The target site is marked by a tryptophan, the only one in the whole target sequence, set in a strand among polar and charged neighbors. What should a binder place against it, and against the ground around it? The target is the variable lymphocyte receptor B cassette of the sea lamprey, Petromyzon marinus, from a family of leucine-rich repeat proteins that serve jawless fish much as antibodies serve us. The binder is a nanobody. Every structure here is modelled, and every effect on binding comes from a structure prediction model's scoring of the interface; nothing is measured.

Target sequence: SCSVFYGFQRTNCEAKGLSSVPSEIPDNTQWLNLNSNRMESLPEGVFDRVVPHSLALYDNQLSALPAGVFDRLINLKELYFSNNQLTSLPAGCFDKLTKLMTLHLSSKQLTDLPEGGFDRLVNLQHLGLCCMKLTELPSGAFDKLTRLKQLGLDQN
Starting nanobody, the first baseline: QVQLVESGGGLVQAGGSLRLSCAASGFTFRIHTMGWYRQAPGKEREFVAAINRKIDFPYYADSVKGRFTISRDNAKNTVYLQMNSLKPEDTAVYYCAVSLFPSWYDERVYDYWGQGTQVTVSS

Computed backbone of the complex, before any changes:
């Protein structure tokens, strides 16, 4: 089971062999670490109850994201999603994350970014896009990111 | 038992350099974020720099960007802070902090703190 730190505000589910998000995560979790598990998908509504402001999902096997999977996470500040198996991103998947400061994503199978996919991330300061097979960036992909301090574009 | 041991502090003239290190031991969990905070007398503790174990993406406070460089040695669970072009306003006690979460920005995510090392920059 997951470890809970500091009054149930931090829940560490790293490396537990999980194929799905556990139901026992405390409602008041603000930092949720689901890194290094075996998740292949996220169910619709998986983040309806637990709405953290820091979510880590790197080193899983996610092949797709449900439409609107992040829409309830309106206070999310950090999203770590690197090293999964995504081939595409749903249109508008980040559109509600207007408070997001840090986004790290990469997938060796991801060849395109959706047009305007980052346009709503007006508070984004750190964007990591390392290790992807992008054939080209959408025109003006970063034009709306006026607070961006650091952009990582290391490619294979 | 968990220990964080800072070293490398001292007295230096403005324009000089210091290199701080912080070695973490006694952890049974993977350390994800290692960072540095500082506190001048009468002021709140403030963020300086952080780096994640997995993500090769260092973070810096605006006041030190370009002058300070954070680096890590994951095999030794050690983080380094190279401080160049030091100014009197950099004078503070520098604290190493570690987190079991990849998060960097909120002081509350850092569960373990060193005792601090004094850096004094004379004019």
């Amino acid at each position: 089971s997951c470890s809970v730190f500091y009054g149930f505000q931090r829940t560490n589910c790293e490396a537990k062999g999980l194929s799905s998000v556990p139901s026992e995560i405390p409602d008041n979790t603000q930092w949720l670490n689901l890194n290094s598990n075996r998740m292949e998908s996220l169910p619709e509504g998986v983040f309806d109850r637990v709405v953290p402001h820091s979510l880590a999902l790197y080193d899983n096997q996610l092949s797709a994201l449900p439409a609107g999977v992040f829409d309830r996470l309106i206070n999310l500040k950090e999203l770590y999603f690197s090293n999964n198996q995504l081939t595409s991103l749903p249109a508008g998947c980040f559109d509600k994350l207007t408070k997001l400061m840090t986004l790290h994503l990469s997938s060796k199978q991801l060849t395109d970014l959706p047009e305007g996919g980052f346009d709503r991330l007006v508070n984004l300061q750190h964007l990591g896009l390392c290790c992807m097979k992008l054939t080209e960036l959408p025109s003006g992909a970063f034009d709306k990111l006026t607070r961006l301090k650091q952009l990582g574009l290391d490619q294979n | 038992q968990v220990q964080l041991v800072e070293s490398g502090g001292g007295l230096v003239q403005a324009g000089g350099s210091l290199r701080l290190s912080c070695a973490a031991s006694g952890f049974t969990f993977r350390i994800h974020t290692m960072g540095w905070y500082r506190q001048a007398p009468g002021k709140e503790r403030e963020f300086v720099a952080a780096i994640n174990r997995k993500i090769d993406f260092p973070y810096y406070a605006d006041s030190v960007k370009g002058r300070f460089t954070i680096s890590r040695d994951n095999a030794k669970n050690t983080v380094y802070l190279q401080m160049n072009s030091l100014k009197p306003e950099d004078t503070a006690v520098y604290y190493c902090a570690v987190s079991l979460f990849p998060s960097w920005y909120d002081e509350r995510v850092y569960d373990y703190w060193g005792q601090g090392t004094q850096v004094t920059v004379s004019s």

Residues are numbered sequentially along each chain. The tryptophan is the target's Trp31. In the starting model, the binder's CDR3 covers it, along with Phe5, Arg10 and Glu78, while CDR2 reaches across Tyr80 and His104 to His126 and Gln150.

Q: What happens if two CDR3 aromatics give way to F101T + W104Y? The binder's Phe101 packs on the target's Phe5, Arg10, Thr11, Asn12, Trp31 and Asn33. Its Trp104 packs on His126, hydrogen-bonds to Thr102, and makes a backbone hydrogen bond to Glu78.

A: The candidate scores below the baseline, which stays. Thr101 keeps only Arg10 and Trp31, with a hydrogen bond to Arg10, and Tyr104 keeps only the backbone bond to Glu78. The likely reason is lost aromatic surface, though the two mutations can't be separated.

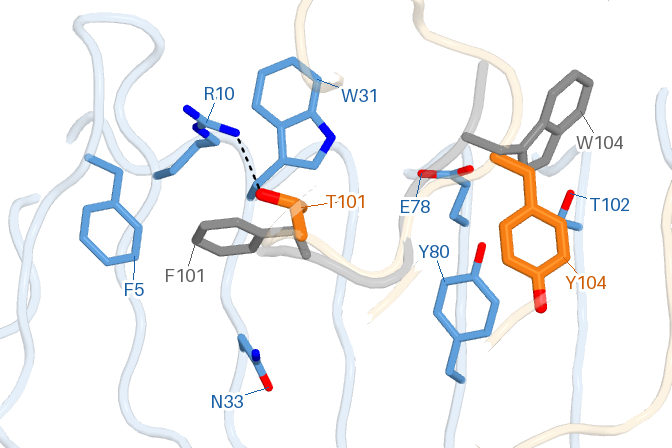
F101T and W104Y in close-up, old side chains gray and new ones orange, with target residues including Phe5, Trp31, Glu78 and Thr102 in blue. The close-ups each come from a single predicted structure, whose polar contacts are dashed; the text counts only contacts that most of the models share.

Q: Does F57Y + P58A + V109I help? In CDR2, Phe57 packs on the target's His104, His126, Leu127 and Gln150, and Pro58 makes a backbone hydrogen bond to Gln150. In CDR3, Val109 packs on Trp31 and makes a backbone hydrogen bond to Arg10.

A: This candidate is predicted to bind more tightly, and it becomes the baseline. Tyr57 gives up Leu127 but gains hydrogen bonds to His126 and to the backbone of Gln150. Ala58 and Ile109 keep the contacts of the residues they replace. The added polar bonds may contribute, but no single mutation is isolated.

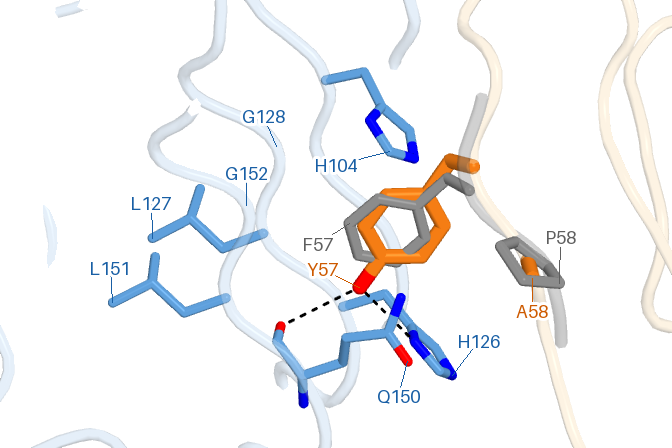
F57Y and P58A beside the target's His104, His126, Leu127 and Gln150.

Q: Can histidine serve at three positions at once, as I55H + A58H + W104H? The binder's Ile55 packs on the target's Tyr58, Tyr80 and His104. Ala58 holds Gln150 through its backbone, and Trp104 bonds to Glu78 and Thr102 while packing on His126.

A: The combination is predicted to be very harmful, and the baseline stands. The model settles on no reliable placement, so there are no new contacts to read. Swapping greasy or small side chains for polar histidine is a plausible cause, but which swap matters most is unknown.

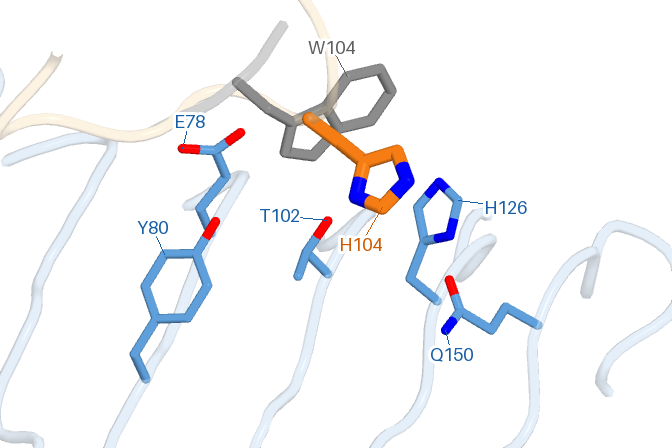
W104H beside the target's Glu78, Tyr80, Thr102 and His126.

Q: What of N52L + Y57F + S103Y? Asn52, in CDR2, makes only slight contact with the target's Tyr80. Tyr57 packs on His104, His126 and Gln150, with its two hydrogen bonds. Ser103, in CDR3, hydrogen-bonds to Trp31 and Glu78.

A: The candidate scores above the baseline and replaces it. Leu52 now packs on Tyr80. Phe57 loses the hydrogen bonds but spreads over Leu127, Gly128 and Gly152 as well. Tyr103 packs on Trp31, Ser54, Leu55, Ala56, Glu78 and Tyr80, and bonds to the backbone of Leu32, Ser54 and Ala56. The wider contact probably helps, with credit shared among the three.

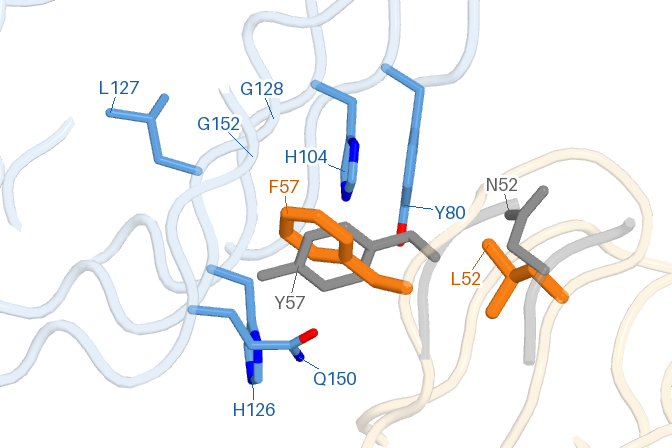
N52L and Y57F beside target residues including Tyr80, His104, His126 and Gln150.

Q: How does the new baseline take A58V + Y103Q + R108Y? Ala58 bonds to the target's Gln150 through its backbone, Tyr103 has the broad contacts just described, and the CDR3 residue Arg108 packs on Trp31.

A: Binding is predicted to be severely impaired, so the baseline is kept. No dependable pose emerges. Glutamine lacks tyrosine's aromatic ring, which may cost cover over Trp31 and Tyr80, but the other two mutations could be at fault too.

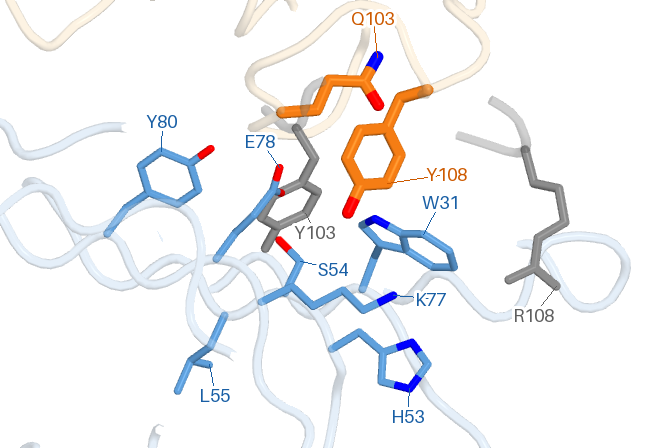
Y103Q and R108Y beside target residues including Trp31, Ser54, Glu78 and Tyr80.

Q: Is L100F + Y105F a mild change? Both sit in CDR3. Leu100 packs on the target's Phe5, while Tyr105 packs on Met101 and makes a backbone hydrogen bond to Glu78.

A: Not by this prediction: the candidate scores far below the baseline, which remains. The model can't place it with confidence, and the earlier contacts don't explain so large a drop. Phenylalanine is bulkier than leucine at position 100, but whether that is the cause stays open.

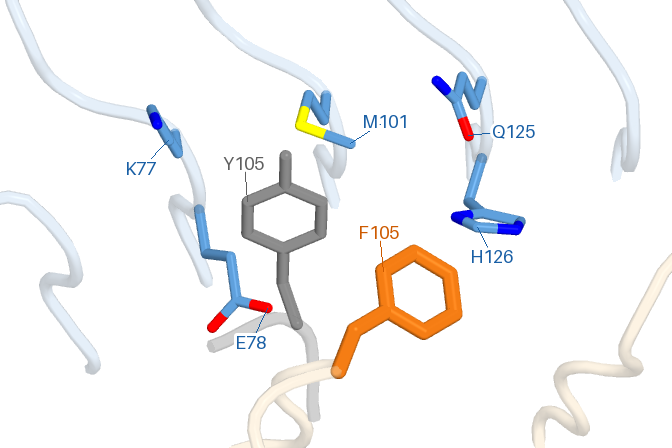
Y105F beside the target's Lys77, Glu78, Met101 and His126.

Q: What follows from L52S + W104P + D111L? The binder's Leu52 packs on the target's Tyr80. Trp104 packs on Glu78 and His126 and hydrogen-bonds to both Glu78 and Thr102. Asp111, in CDR3, forms a salt bridge with Arg10.

A: The candidate is predicted to bind far more weakly, and the baseline holds. Its pose is too uncertain to interpret. The mutations remove greasy cover, an aromatic ring and a charge facing Arg10, and any of these losses could matter.

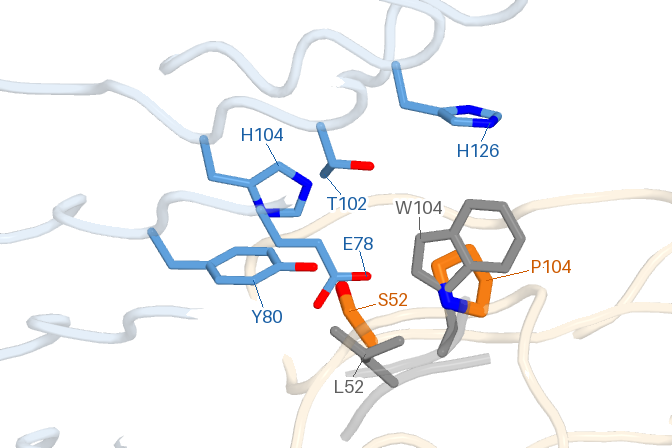
L52S and W104P beside the target's Glu78, Tyr80, Thr102, His104 and His126.

Q: Can serine stand in for two phenylalanines, as F57S + F101S? Phe57 packs on the target's His104, His126, Leu127, Gly128, Gln150 and Gly152. Phe101 packs on Phe5, Arg10, Thr11, Asn12 and Asn33.

A: The prediction is strongly harmful, and the baseline is unchanged. No trustworthy interface remains to describe. Serine is small and polar, so it probably can't replace the surface of either ring, though the pair is tested only together.

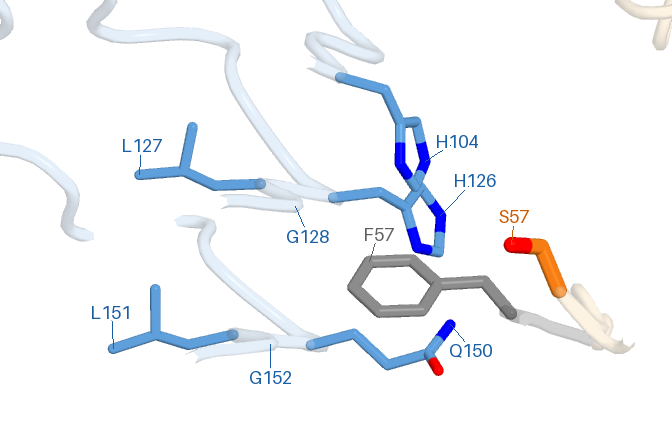
F57S laid onto the earlier pose, beside target residues including His104, His126, Leu127 and Gln150.

Q: What does L52D + S99G + Y103S do? Leu52 packs on the target's Tyr80, Ser99 in CDR3 has no lasting target contact, and Tyr103 spans the ground from Trp31 to Tyr80.

A: The candidate scores below the baseline, which stays in place. Asp52 makes only a faint contact with Tyr58, Gly99 still touches nothing steadily, and Ser103 keeps only hydrogen bonds to Trp31 and Glu78. The smaller contact area is a likely cause, with no way to divide the blame.

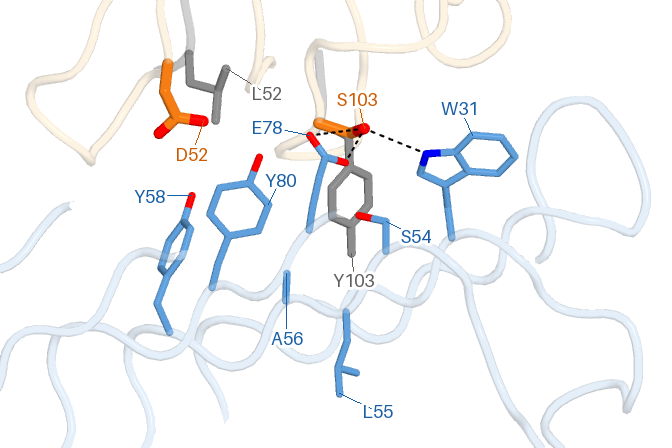
L52D and Y103S beside target residues including Trp31, Tyr58, Glu78 and Tyr80.

Q: Where does F29D + Y105I lead? Phe29, in CDR1, has no steady target contact in the current baseline. Tyr105 packs on the target's Met101 and bonds to Glu78 through its backbone.

A: This pair is predicted to improve binding, and it becomes the baseline. Asp29 still has no steady contact. Ile105 keeps the earlier contacts and also packs on Glu78. Elsewhere, the binder loses Arg30's salt bridge with Glu14 and Trp104's hydrogen bond to Thr102. The contacts don't clearly explain the gain.

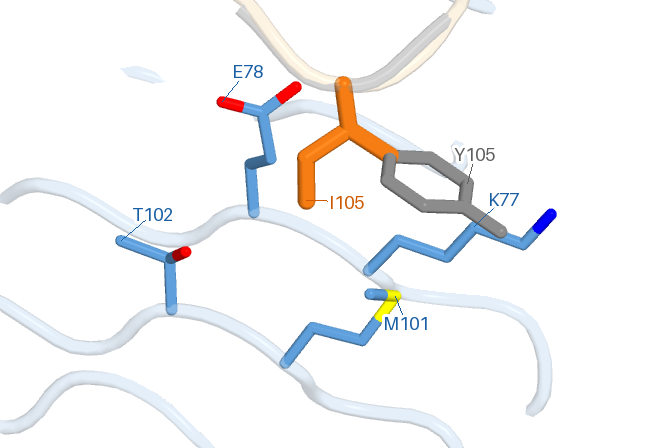
Y105I beside the target's Lys77, Glu78, Met101 and Thr102.

Q: Does the baseline tolerate H32S + F101L? His32, in CDR1, packs on the target's Glu14 and hydrogen-bonds to it. Phe101 packs on Phe5, Arg10, Thr11, Asn12 and Asn33.

A: It's predicted to be badly harmed, so neither mutation is carried forward. The modelled pose is unreliable. Leucine is greasy but not aromatic, which hints that position 101 may want a ring, yet the loss of His32 clouds the reading.

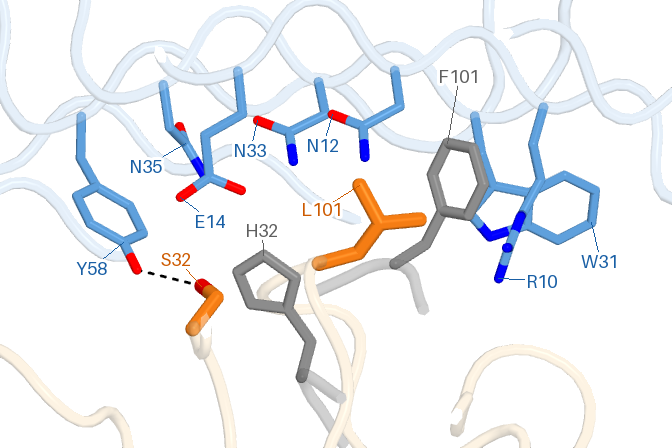
H32S and F101L beside target residues including Arg10, Glu14, Trp31 and Asn33.

Q: How does F57L + A58V + Y103R fare? Phe57 packs across the target's His104, His126 and Gln150 region, Ala58 holds Gln150 by its backbone, and Tyr103 covers Trp31 through Tyr80.

A: It scores far below the baseline, which is retained. Again the model offers no firm pose. Two aromatic rings are lost together, a probable cost, but valine's extra bulk at position 58 may also play a part.

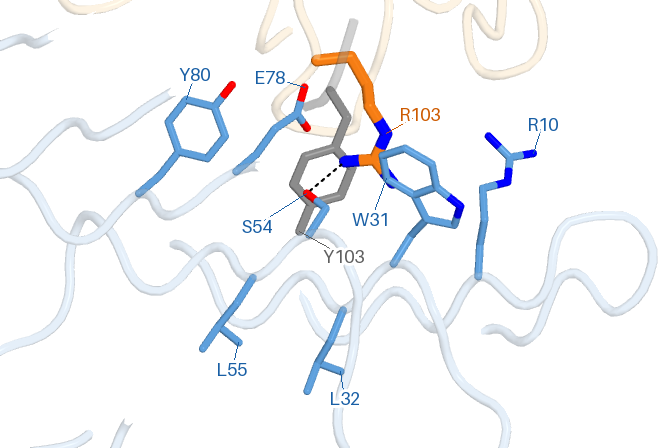
Y103R beside target residues including Arg10, Trp31, Ser54, Glu78 and Tyr80.

Q: What if the aromatic at one position grows while another disappears, as in Y59W + Y103V? Tyr59, in CDR2, packs on the target's Thr102 and His126 and hydrogen-bonds to His104. Tyr103 has its usual wide contacts.

A: Binding is predicted to be much weaker, and the baseline survives. Trp59 gains packing on Tyr80 but loses the bond to His104. Val103 packs only on Glu78. The smaller, nonpolar valine probably gives up too much, though Y59W isn't cleared.

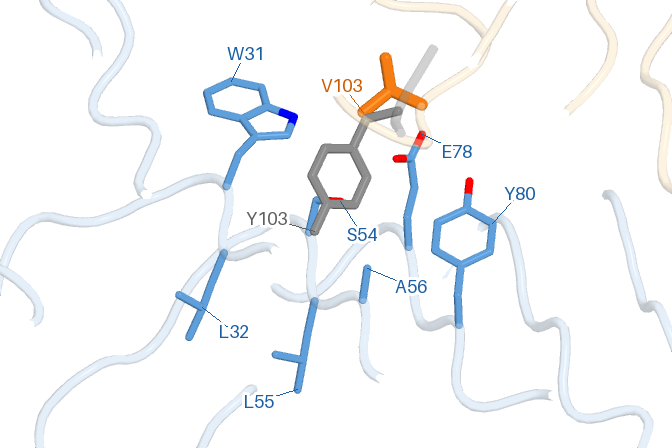
Y103V beside target residues including Trp31, Ser54, Ala56, Glu78 and Tyr80.

Q: Are closer substitutes safer, as in I55V + Y103Q + W104F? Ile55 packs on the target's Tyr58, Tyr80 and His104. Tyr103 covers Trp31 and its neighbors, and Trp104 packs on His126 with a backbone bond to Glu78.

A: The candidate is predicted to be markedly harmful, and the baseline stays. Val55 reaches only His104, Gln103 keeps Trp31 and Glu78, and Phe104 keeps His126 but not the Glu78 bond. Smaller side chains covering less of the target are the likely common thread.

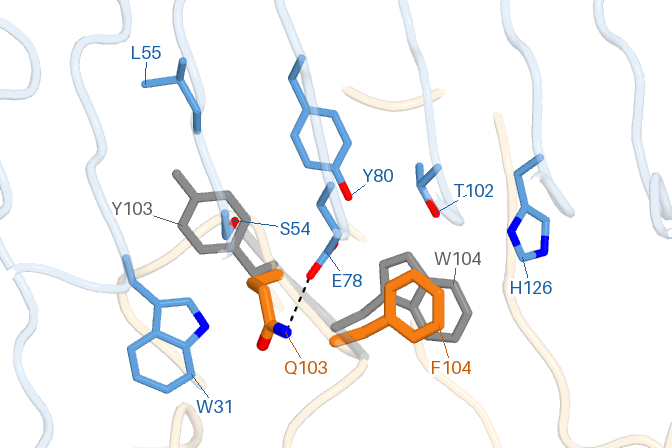
Y103Q and W104F beside target residues including Trp31, Glu78, Thr102 and His126.

Q: What does R53K + I105P change? Arg53, in CDR2, forms a salt bridge with the target's Glu14. Ile105 packs on Glu78 and Met101, with a backbone hydrogen bond to Glu78.

A: The candidate falls far below the baseline, which is kept. There is no confident arrangement to inspect. Lysine preserves the positive charge, so charge alone doesn't account for the drop, and the two mutations remain entangled.

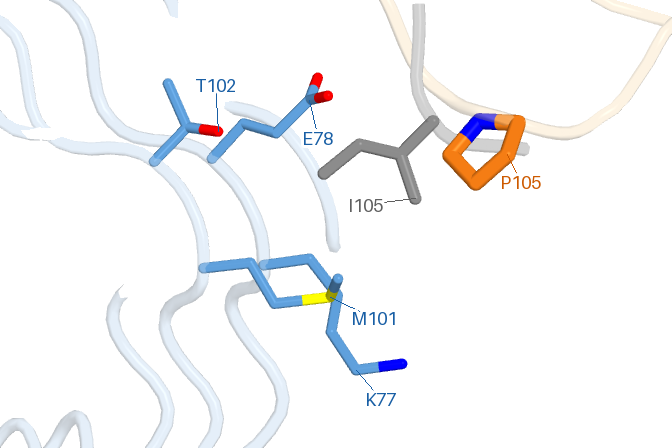
I105P beside the target's Lys77, Glu78, Met101 and Thr102.

Q: And I55Y + F101A + W104Q? Ile55 packs on the target's Tyr58, Tyr80 and His104, Phe101 on the Phe5 to Asn33 patch, and Trp104 on His126, with its backbone bonded to Glu78.

A: It is predicted to impair binding greatly, leaving the baseline as it was. The model finds no stable answer for the interface. Losing two aromatic side chains is a reasonable suspect, while tyrosine's larger size at position 55 may add to the trouble.

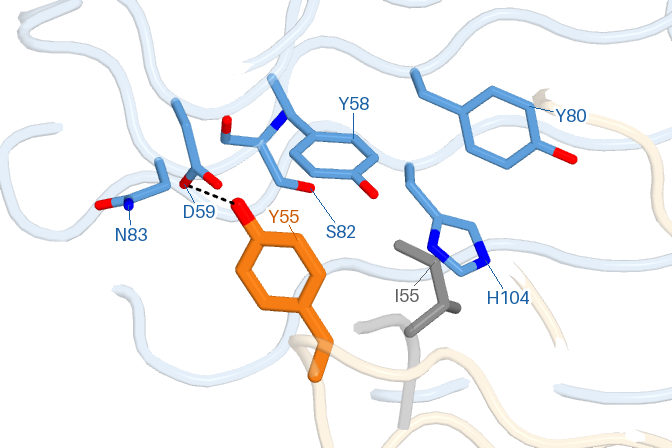
I55Y beside target residues including Tyr58, Asp59, Tyr80 and His104.

The best design overall is therefore the baseline set by F29D + Y105I. It also carries N52L, P58A, S103Y and V109I, while position 57 is phenylalanine again, as at the start. It is predicted to bind far more tightly than the starting nanobody.

Best design: QVQLVESGGGLVQAGGSLRLSCAASGFTDRIHTMGWYRQAPGKEREFVAAILRKIDFAYYADSVKGRFTISRDNAKNTVYLQMNSLKPEDTAVYYCAVSLFPYWIDERIYDYWGQGTQVTVSS

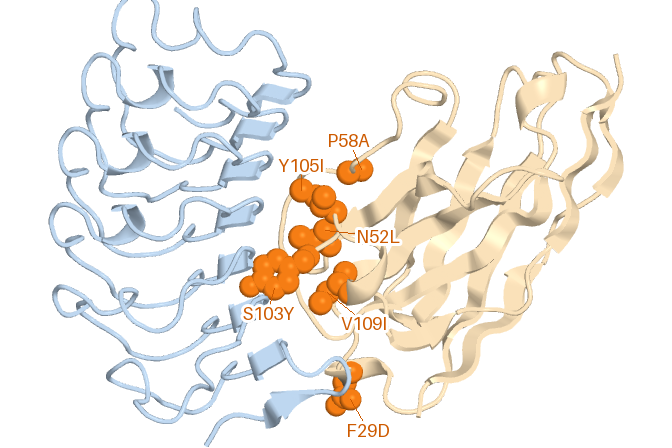
The whole final complex, with the target pale blue, the binder pale orange, and side chains that differ from the start as orange spheres.

What, then, does this target want from a binder? The predictions favor broad aromatic cover from CDR3: phenylalanine at 101 against Phe5 and Arg10, tyrosine at 103 across Trp31 to Tyr80, and tryptophan at 104 against His126. Every candidate that replaces one of these scores lower, but always with other mutations alongside, so the evidence is consistent rather than clean. At 105, isoleucine sits in a winning pair, while phenylalanine and proline sit in losing ones.

In CDR2, the predictions favor a greasy residue at 52 and isoleucine at 55, facing Tyr80. Position 57 suits an aromatic; tyrosine and phenylalanine each appear in a winning combination, so the choice between them is unsettled. Position 58 seems to want something small, since its work is a backbone bond to Gln150. Tyr59 is best left alone on present evidence.

Charges frame the site. Arg53 faces Glu14, Lys54 faces Asp59, Asp62 faces Lys149 and Asp111 faces Arg10. Only 53 and 111 are ever changed, both in losing combinations, so keeping these pairs is a cautious choice rather than a tested rule. What the predictions advise against most is trading large contact residues for small or polar ones, especially several at once.